# Reshaping a helical minibinder against an LptE family protein

The target is an LptE family protein from Cytophagales, and the sequence shown may be just one domain of it.

Target: MSTTASTISISEFYNNADLGPANMGQTITNQLKNYFIQNSSLKVVAEEGELMLEGEITGFSLTPIAPVSTGNPEDINSASSTRLTITVKATYINTLDDKMSFKDKNFSFYKDFPNEINVADVEEQYTRQIFERIINDIFNASVANW

Starting binder, 78 residues: SLEELEKDERRFREALQDAQYHLEQAQQKEAEYAAQGGARGDLLAAIYARRVRKLQGRLERLYRWQERLRERRRRIEQ

Structure prediction before any mutation:
Amino acid sequence: MSTTASTISISEFYNNADLGPANMGQTITNQLKNYFIQNSSLKVVAEEGELMLEGEITGFSLTPIAPVSTGNPEDINSASSTRLTITVKATYINTLDDKMSFKDKNFSFYKDFPNEINVADVEEQYTRQIFERIINDIFNASVANW
Amino acid sequence: SLEELEKDERRFREALQDAQYHLEQAQQKEAEYAAQGGARGDLLAAIYARRVRKLQGRLERLYRWQERLRERRRRIEQ
């Protein structure tokens, strides 16, 4: 973790995606705060931290995964899947060393699932799982680079 | 279906409230830091100014979605 910074403020991420749960911004923000509390020595403050993190959710998409093709002509029951992808754009400001800052950096992850699963029934769980990876990537890009 | 439409209308209202709240907060913060001035005030004001522009774009998209929902309701109610 940084040896020169002691505080971080995390502004609430807002939802700027056309699809997905309306509360995604609150969800990722709470998960981010908890992650920084649990995985760094930084004090999470409400505003004007020495480090500042803000962002937006920019994408929530469901795309079909092409059926798996096998060399076995008897295997005609290949399952079709759906890929849920979430994209987040984050800005990290290090007021003590601006060279460590980044602006509008994209972070994305996905979860594949069988078409039998109704995404409305698992949306919250899958969103949390995808956010866990995105948050890890944000943390590594921001404070773990010190 | 009507059930799907009503679900989407609730999601729209929630998304609109969220975007309006964050826009108001960002506008207030931009003004506060612009009045403060100095290197730190100017930096923070610029951060919130950018957030305001993104949220205004979000509101424009939400109002277009509202028009589509109104069209769906008209078709169902005819």

The site on the target spans strand residues Met52, Glu54, Gly55, Glu56 and Ile93, together with loops carrying Ser11 through Asp18, Ala22, Glu47, Glu48, Lys103 and Asp104. The binder meets it with two helices.

Nothing here is measured in a laboratory: the structures and the effect of each change are computed. Each step makes one or more replacements in the best binder so far, the template, and is compared with it.

## Step 1: Ile47Leu/Arg61Lys

Ile47Leu/Arg61Lys, both in helix 2, comes out behind in the prediction. In the template, Ile47 rests against target Ile93, while Arg61 hydrogen-bonds to target Asn16 and pairs with target Asp18. The variant has no reliable placement, so new contacts cannot be read, and neither replacement can be singled out.

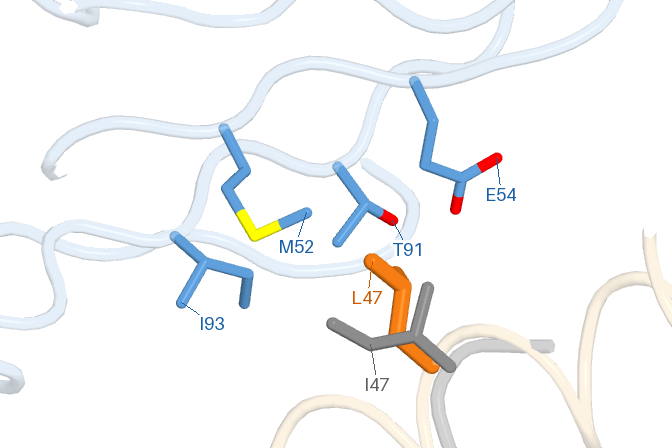
Ile47Leu near target Met52, Glu54, Thr91 and Ile93, with the old side chain gray, the new one orange and target residues blue. Each close-up shows one of several predicted models, with close polar atoms joined by dashes; some don't hold up in repeat predictions, and the text doesn't count them.

## Step 2: Lys29Glu/Arg51Lys

With Lys29Glu/Arg51Lys, predicted affinity decreases sharply. Lys29 in helix 1 normally forms a salt bridge with target Glu47, which a glutamate would probably repel. Arg51 in helix 2 engages the target's Glu12 backbone, Tyr14 and Glu54, a lot to ask of lysine's single amino group. No dependable pose emerges, and either replacement could be responsible.

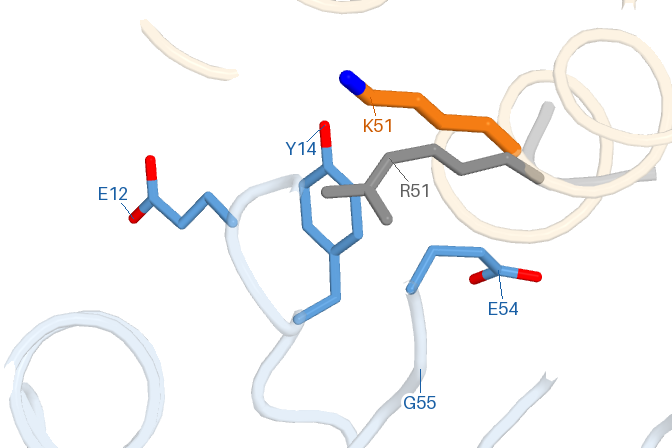
Arg51Lys beside target Glu12, Tyr14, Glu54 and Gly55.

## Step 3: Arg51Phe

Arg51Phe is predicted to destabilize the complex, and the binder's position becomes uncertain. A phenyl ring could in principle lie against target Tyr14, but it can neither donate a hydrogen bond to the target's Glu12 backbone nor pair with its Glu54. Those polar interactions are probably what is missed.

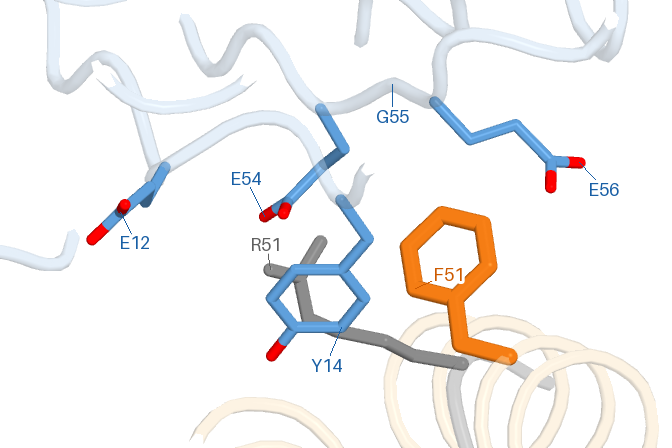
Arg51Phe among target Glu12, Tyr14, Glu54, Gly55 and Glu56.

## Step 4: Arg50Glu

Arg50Glu, in helix 2, comes out ahead in the prediction. The arginine pairs with target Glu54 and Asp104 and hydrogen-bonds to target Thr91, but also lies against the positive target Lys103. Glutamate instead forms a salt bridge with that lysine, which apparently outweighs both the lost bonds and the like charge of nearby Asp104. Glu50 enters the template.

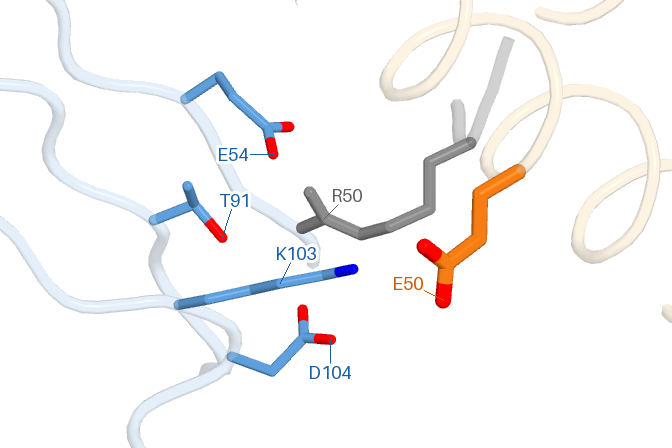
Arg50Glu with target Glu54, Thr91, Lys103 and Asp104.

## Step 5: Leu44Asn

The modelled interface deteriorates with Leu44Asn. In helix 2, the leucine sits against target Met52, whereas the shorter, polar asparagine only grazes the target's Met52 and Glu48. The likely cost is hydrophobic contact, since an amide is a poor partner for methionine.

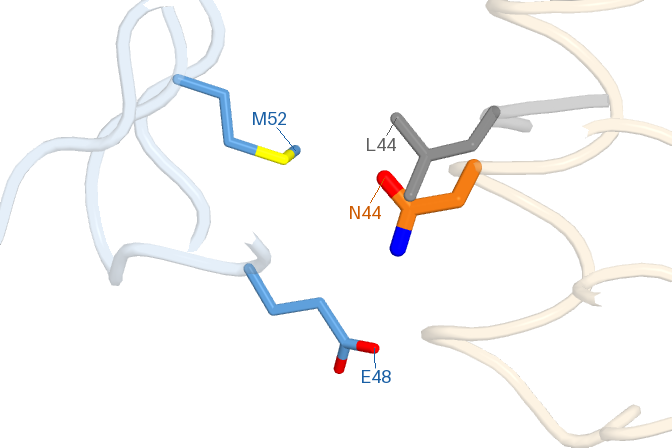
Leu44Asn next to target Glu48 and Met52.

## Step 6: Glu32Lys

Predicted affinity increases with Glu32Lys. This helix 1 glutamate has no lasting contact with the target, but lysine forms a salt bridge with target Glu47, and binder Gln36 gains a hydrogen bond to target Glu48. A positive charge plausibly suits this acidic loop better. Lys32 is carried forward.

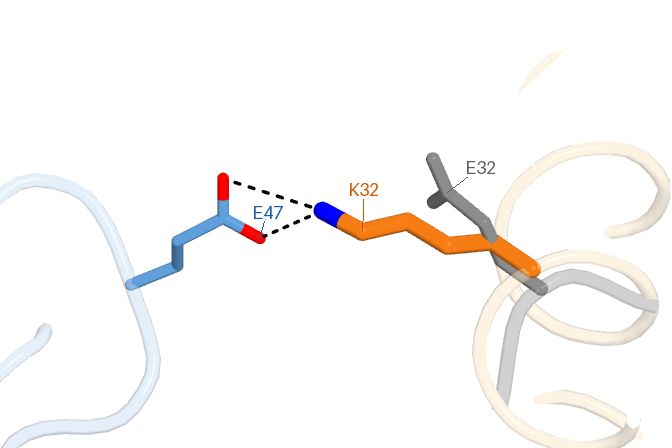
Glu32Lys and target Glu47.

## Step 7: Arg51Pro/Arg61Tyr

Arg51Pro/Arg61Tyr falls far behind in the prediction, with no trustworthy pose. It removes the arginines that pair with target Glu54 and Asp18, respectively, and proline may also distort helix 2 because it lacks a backbone NH. These effects cannot be separated here.

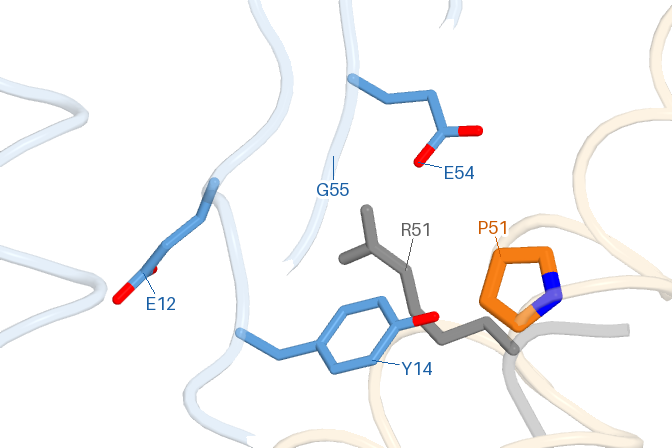
Arg51Pro near target Glu12, Tyr14, Glu54 and Gly55.

## Step 8: Arg51Phe

On the template that now carries Lys32 and Glu50, Arg51Phe lowers predicted affinity steeply. Again the binder cannot be placed reliably. The added salt bridges evidently do not make up for the arginine's bonds to the target's Glu12 backbone and Glu54.

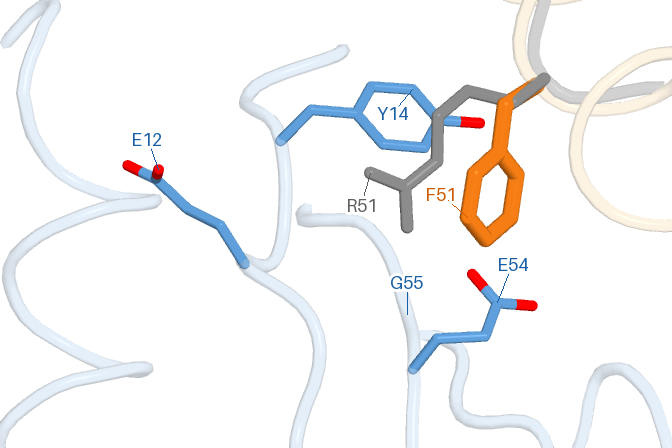
Arg51Phe laid onto the earlier design's pose, with target Glu12, Tyr14, Glu54 and Gly55.

## Step 9: Leu43Phe

Leu43Phe, in helix 2, is predicted to destabilize the complex severely. Both side chains contact target Ile93, but three interactions disappear elsewhere: binder Gln36 with target Glu48, binder Arg40 with target Thr95, and binder Glu50 with target Lys103. The bulkier ring may shift how the binder sits.

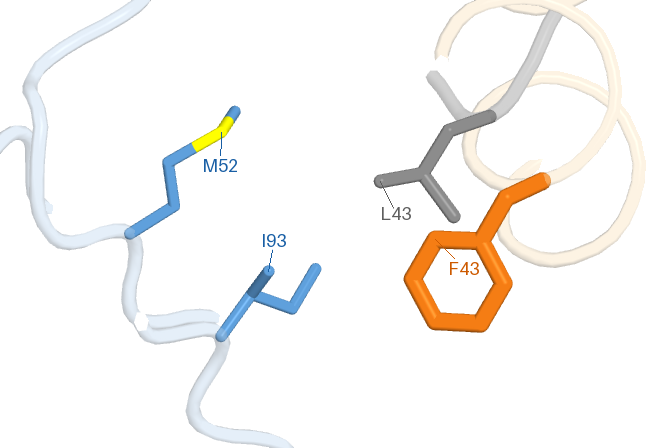
Leu43Phe beside target Met52 and Ile93.

## Step 10: His22Tyr

His22Tyr, in helix 1, leaves predicted affinity essentially unchanged. Tyrosine keeps the histidine's contact with target Tyr14 and adds packing and a hydrogen bond to target Glu12. Elsewhere, binder Arg40 and Arg58 gain packing, but Arg40 loses its bond to target Thr95. Extra contacts need not mean a better design, and the template keeps His22.

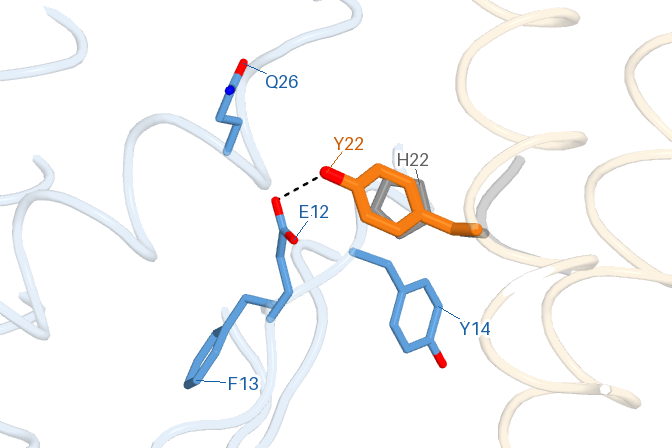
His22Tyr with target Glu12, Phe13, Tyr14 and Gln26.

## Step 11: Lys54His

The modelled interface improves with Lys54His, in helix 2. Lysine lies against target Tyr14 and forms salt bridges with target Glu56 and Asp104. Histidine gives up those bridges but hydrogen-bonds to Tyr14 and Glu56 while still packing on the tyrosine. A compact polar ring may fit here better than a flexible charge, although contacts also shift elsewhere, including a new bond from binder His22 to target Glu12. His54 joins the template.

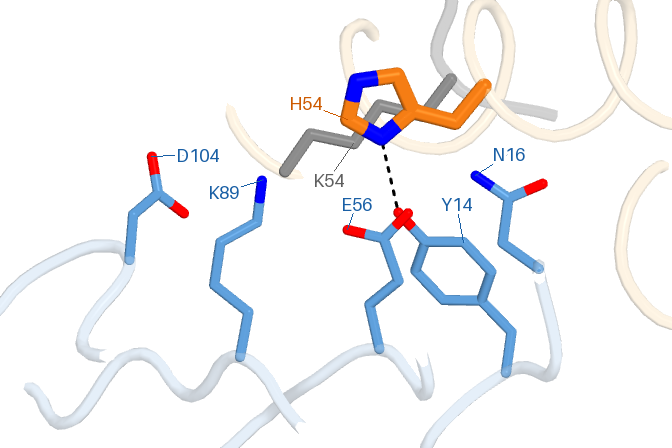
Lys54His among target Tyr14, Asn16, Glu56, Lys89 and Asp104.

## Step 12: Glu30Asn

Glu30Asn finishes about level with the template in the prediction. Neither side chain at this helix 1 position keeps any contact with the target, which fits the lack of effect. Glu30 stays.

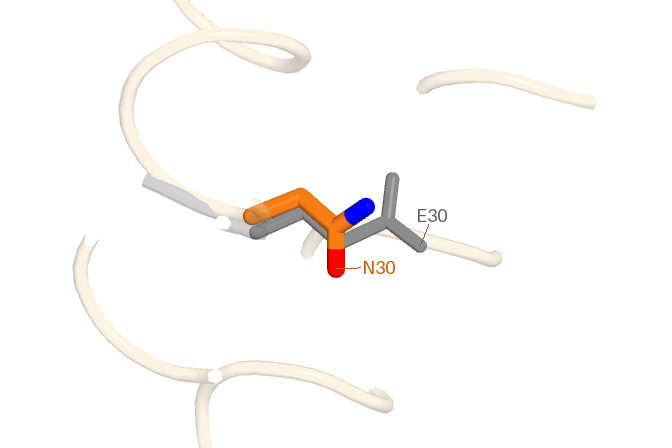
Glu30Asn, with no target residue close enough to be drawn.

## Step 13: Gln17Pro

Predicted affinity decreases with Gln17Pro. Neither residue engages the target consistently, though binder Arg58 trades packing on target Asn15 for a bond to the target's Ala17 backbone. The contacts hardly explain the result; more likely, proline disturbs helix 1.

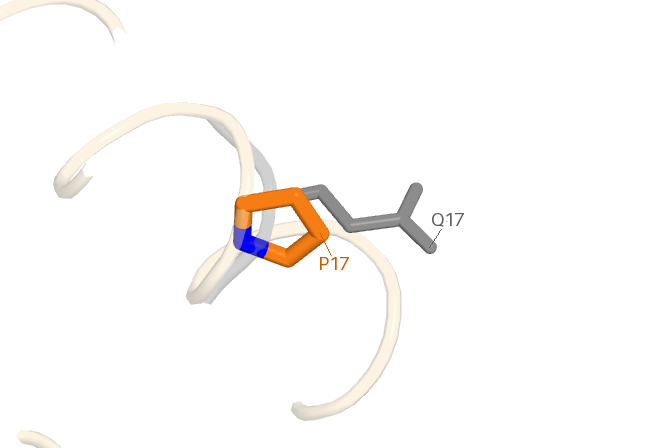
Gln17Pro, with no target residue near enough to be shown.

## Step 14: Ile47Leu

Ile47Leu on its own comes out behind in the prediction. Isoleucine now rests on target Glu54, whereas leucine merely brushes the target's Glu54, Thr91, Ile93 and Lys103. The two side chains are isomers, so the shape of the branch probably matters more than hydrophobicity.

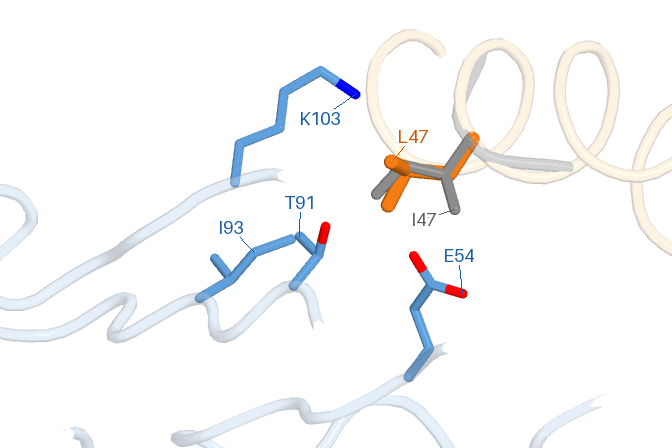
Ile47Leu surrounded by target Glu54, Thr91, Ile93 and Lys103.

## Step 15: Gln36Arg/Leu43Phe

The modelled interface deteriorates with Gln36Arg/Leu43Phe. In helix 1, Arg36 turns a glancing contact with target Glu48 into a salt bridge, while Phe43 takes the leucine's place against target Ile93. Binder Arg58 also shifts from target Asn15 toward target Ala17 and Asp18. Step 9 casts suspicion on the phenylalanine, but this pair does not isolate it.

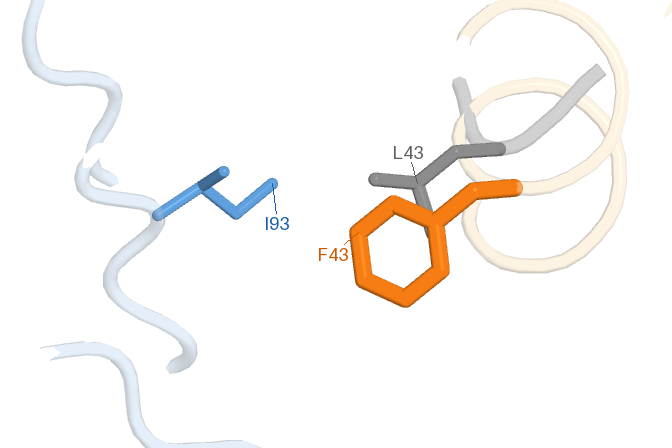
Leu43Phe against target Ile93.

## Step 16: Leu43Phe

With Leu43Phe alone, predicted affinity drops heavily. The leucine's contact with target Ile93 gives way to no credible pose at all, again suggesting that the ring is too bulky. The milder loss in step 15, on the same template, hints that Arg36 partly compensates there.

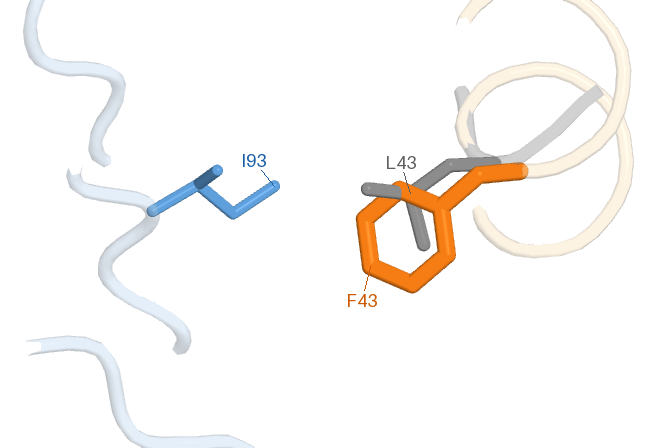
Leu43Phe laid onto the earlier design's pose, beside target Ile93.

## Step 17: Gln25Leu/Ala26Asn

Gln25Leu/Ala26Asn, both in helix 1, is predicted to stabilize the complex. Neither original residue holds a target contact; Leu25 only skims target Glu12, and Asn26 makes no steady contact. Elsewhere, binder Arg51 gains packing on target Glu54 and a bond to the target's Gly55 backbone, and binder Leu44 settles against target Glu48. Binder Arg11 and His22 lose their links to target Glu123 and Glu12, respectively. The benefit looks indirect and cannot be assigned to either replacement. Both are kept.

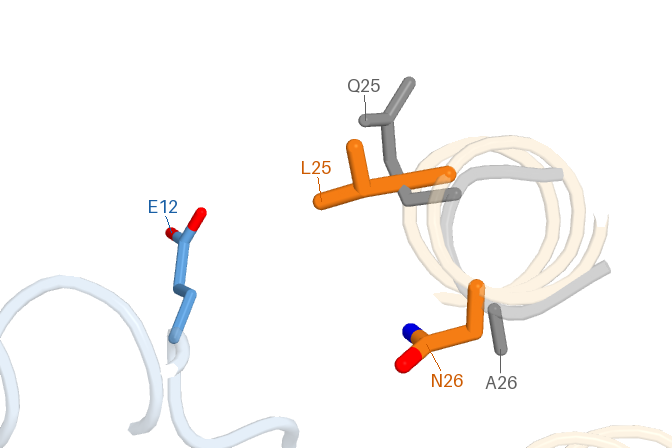
Gln25Leu/Ala26Asn with target Glu12.

## Step 18: Arg58Gln

Arg58Gln, in helix 2, comes out far behind in the prediction. Arginine lies along target Asn16 and hydrogen-bonds to the target's Ala17 backbone, while the variant has no well-defined placement. Glutamine can also donate hydrogen bonds, but probably lacks the reach and charge for a loop that carries target Asp18.

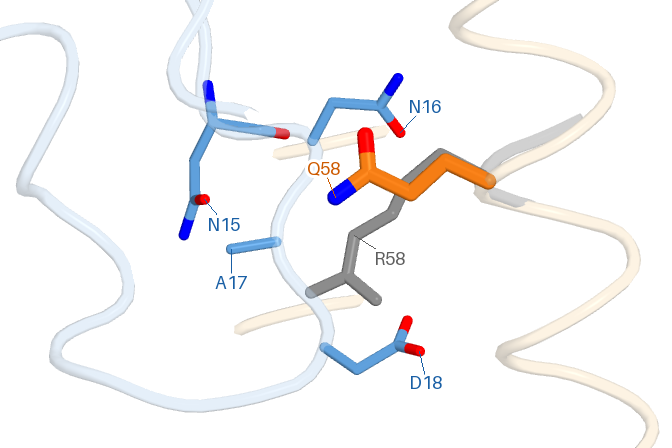
Arg58Gln laid onto the earlier design's pose, with target Asn15, Asn16, Ala17 and Asp18.

## The resulting design

The best design is the template from step 17, carrying Gln25Leu/Ala26Asn/Glu32Lys/Arg50Glu/Lys54His. It comes out far ahead of the start in the prediction, and its interface is modelled with confidence.

Final binder: SLEELEKDERRFREALQDAQYHLELNQQKEAKYAAQGGARGDLLAAIYAERVRHLQGRLERLYRWQERLRERRRRIEQ

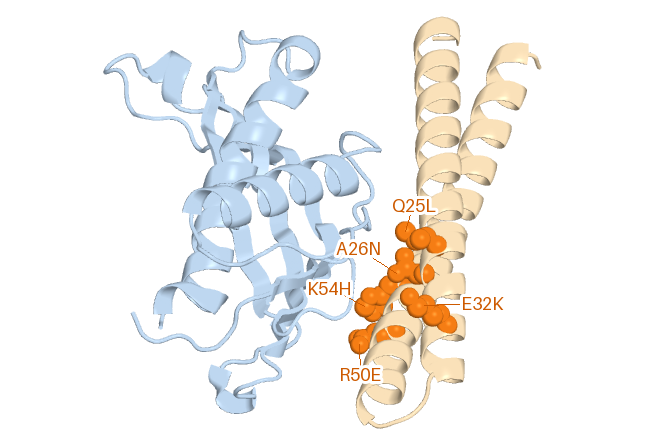
The whole final complex, with the target pale blue, the binder pale orange and side chains that differ from the start as orange spheres.

## What this target wants

The predictions favor arginine at binder positions 51 and 58. Arg51 ties together the target's Glu54, Tyr14 and the backbones of Glu12 and Gly55, while Arg58 holds its Asn16 and Ala17. Binder Arg61 also grips that loop, though it is never replaced alone.

Charge is best matched locally. Binder Lys29, Lys32 and Arg40 face the acidic target Glu47 and Glu48, but position 50 does better with glutamate, opposite target Lys103. Around target Tyr14, the predictions favor histidine over lysine at binder position 54, and accept histidine or tyrosine at 22.

The nonpolar contacts appear to need aliphatic side chains of the right shape: binder Leu43 on target Ile93, Leu44 on target Met52, and Ile47 on target Glu54. Binder Leu25 and Asn26 are favored as a pair. The predictions argue against phenylalanine at 43 or 51, asparagine at 44, leucine at 47, glutamine at 58, and proline within the helices, even away from the target.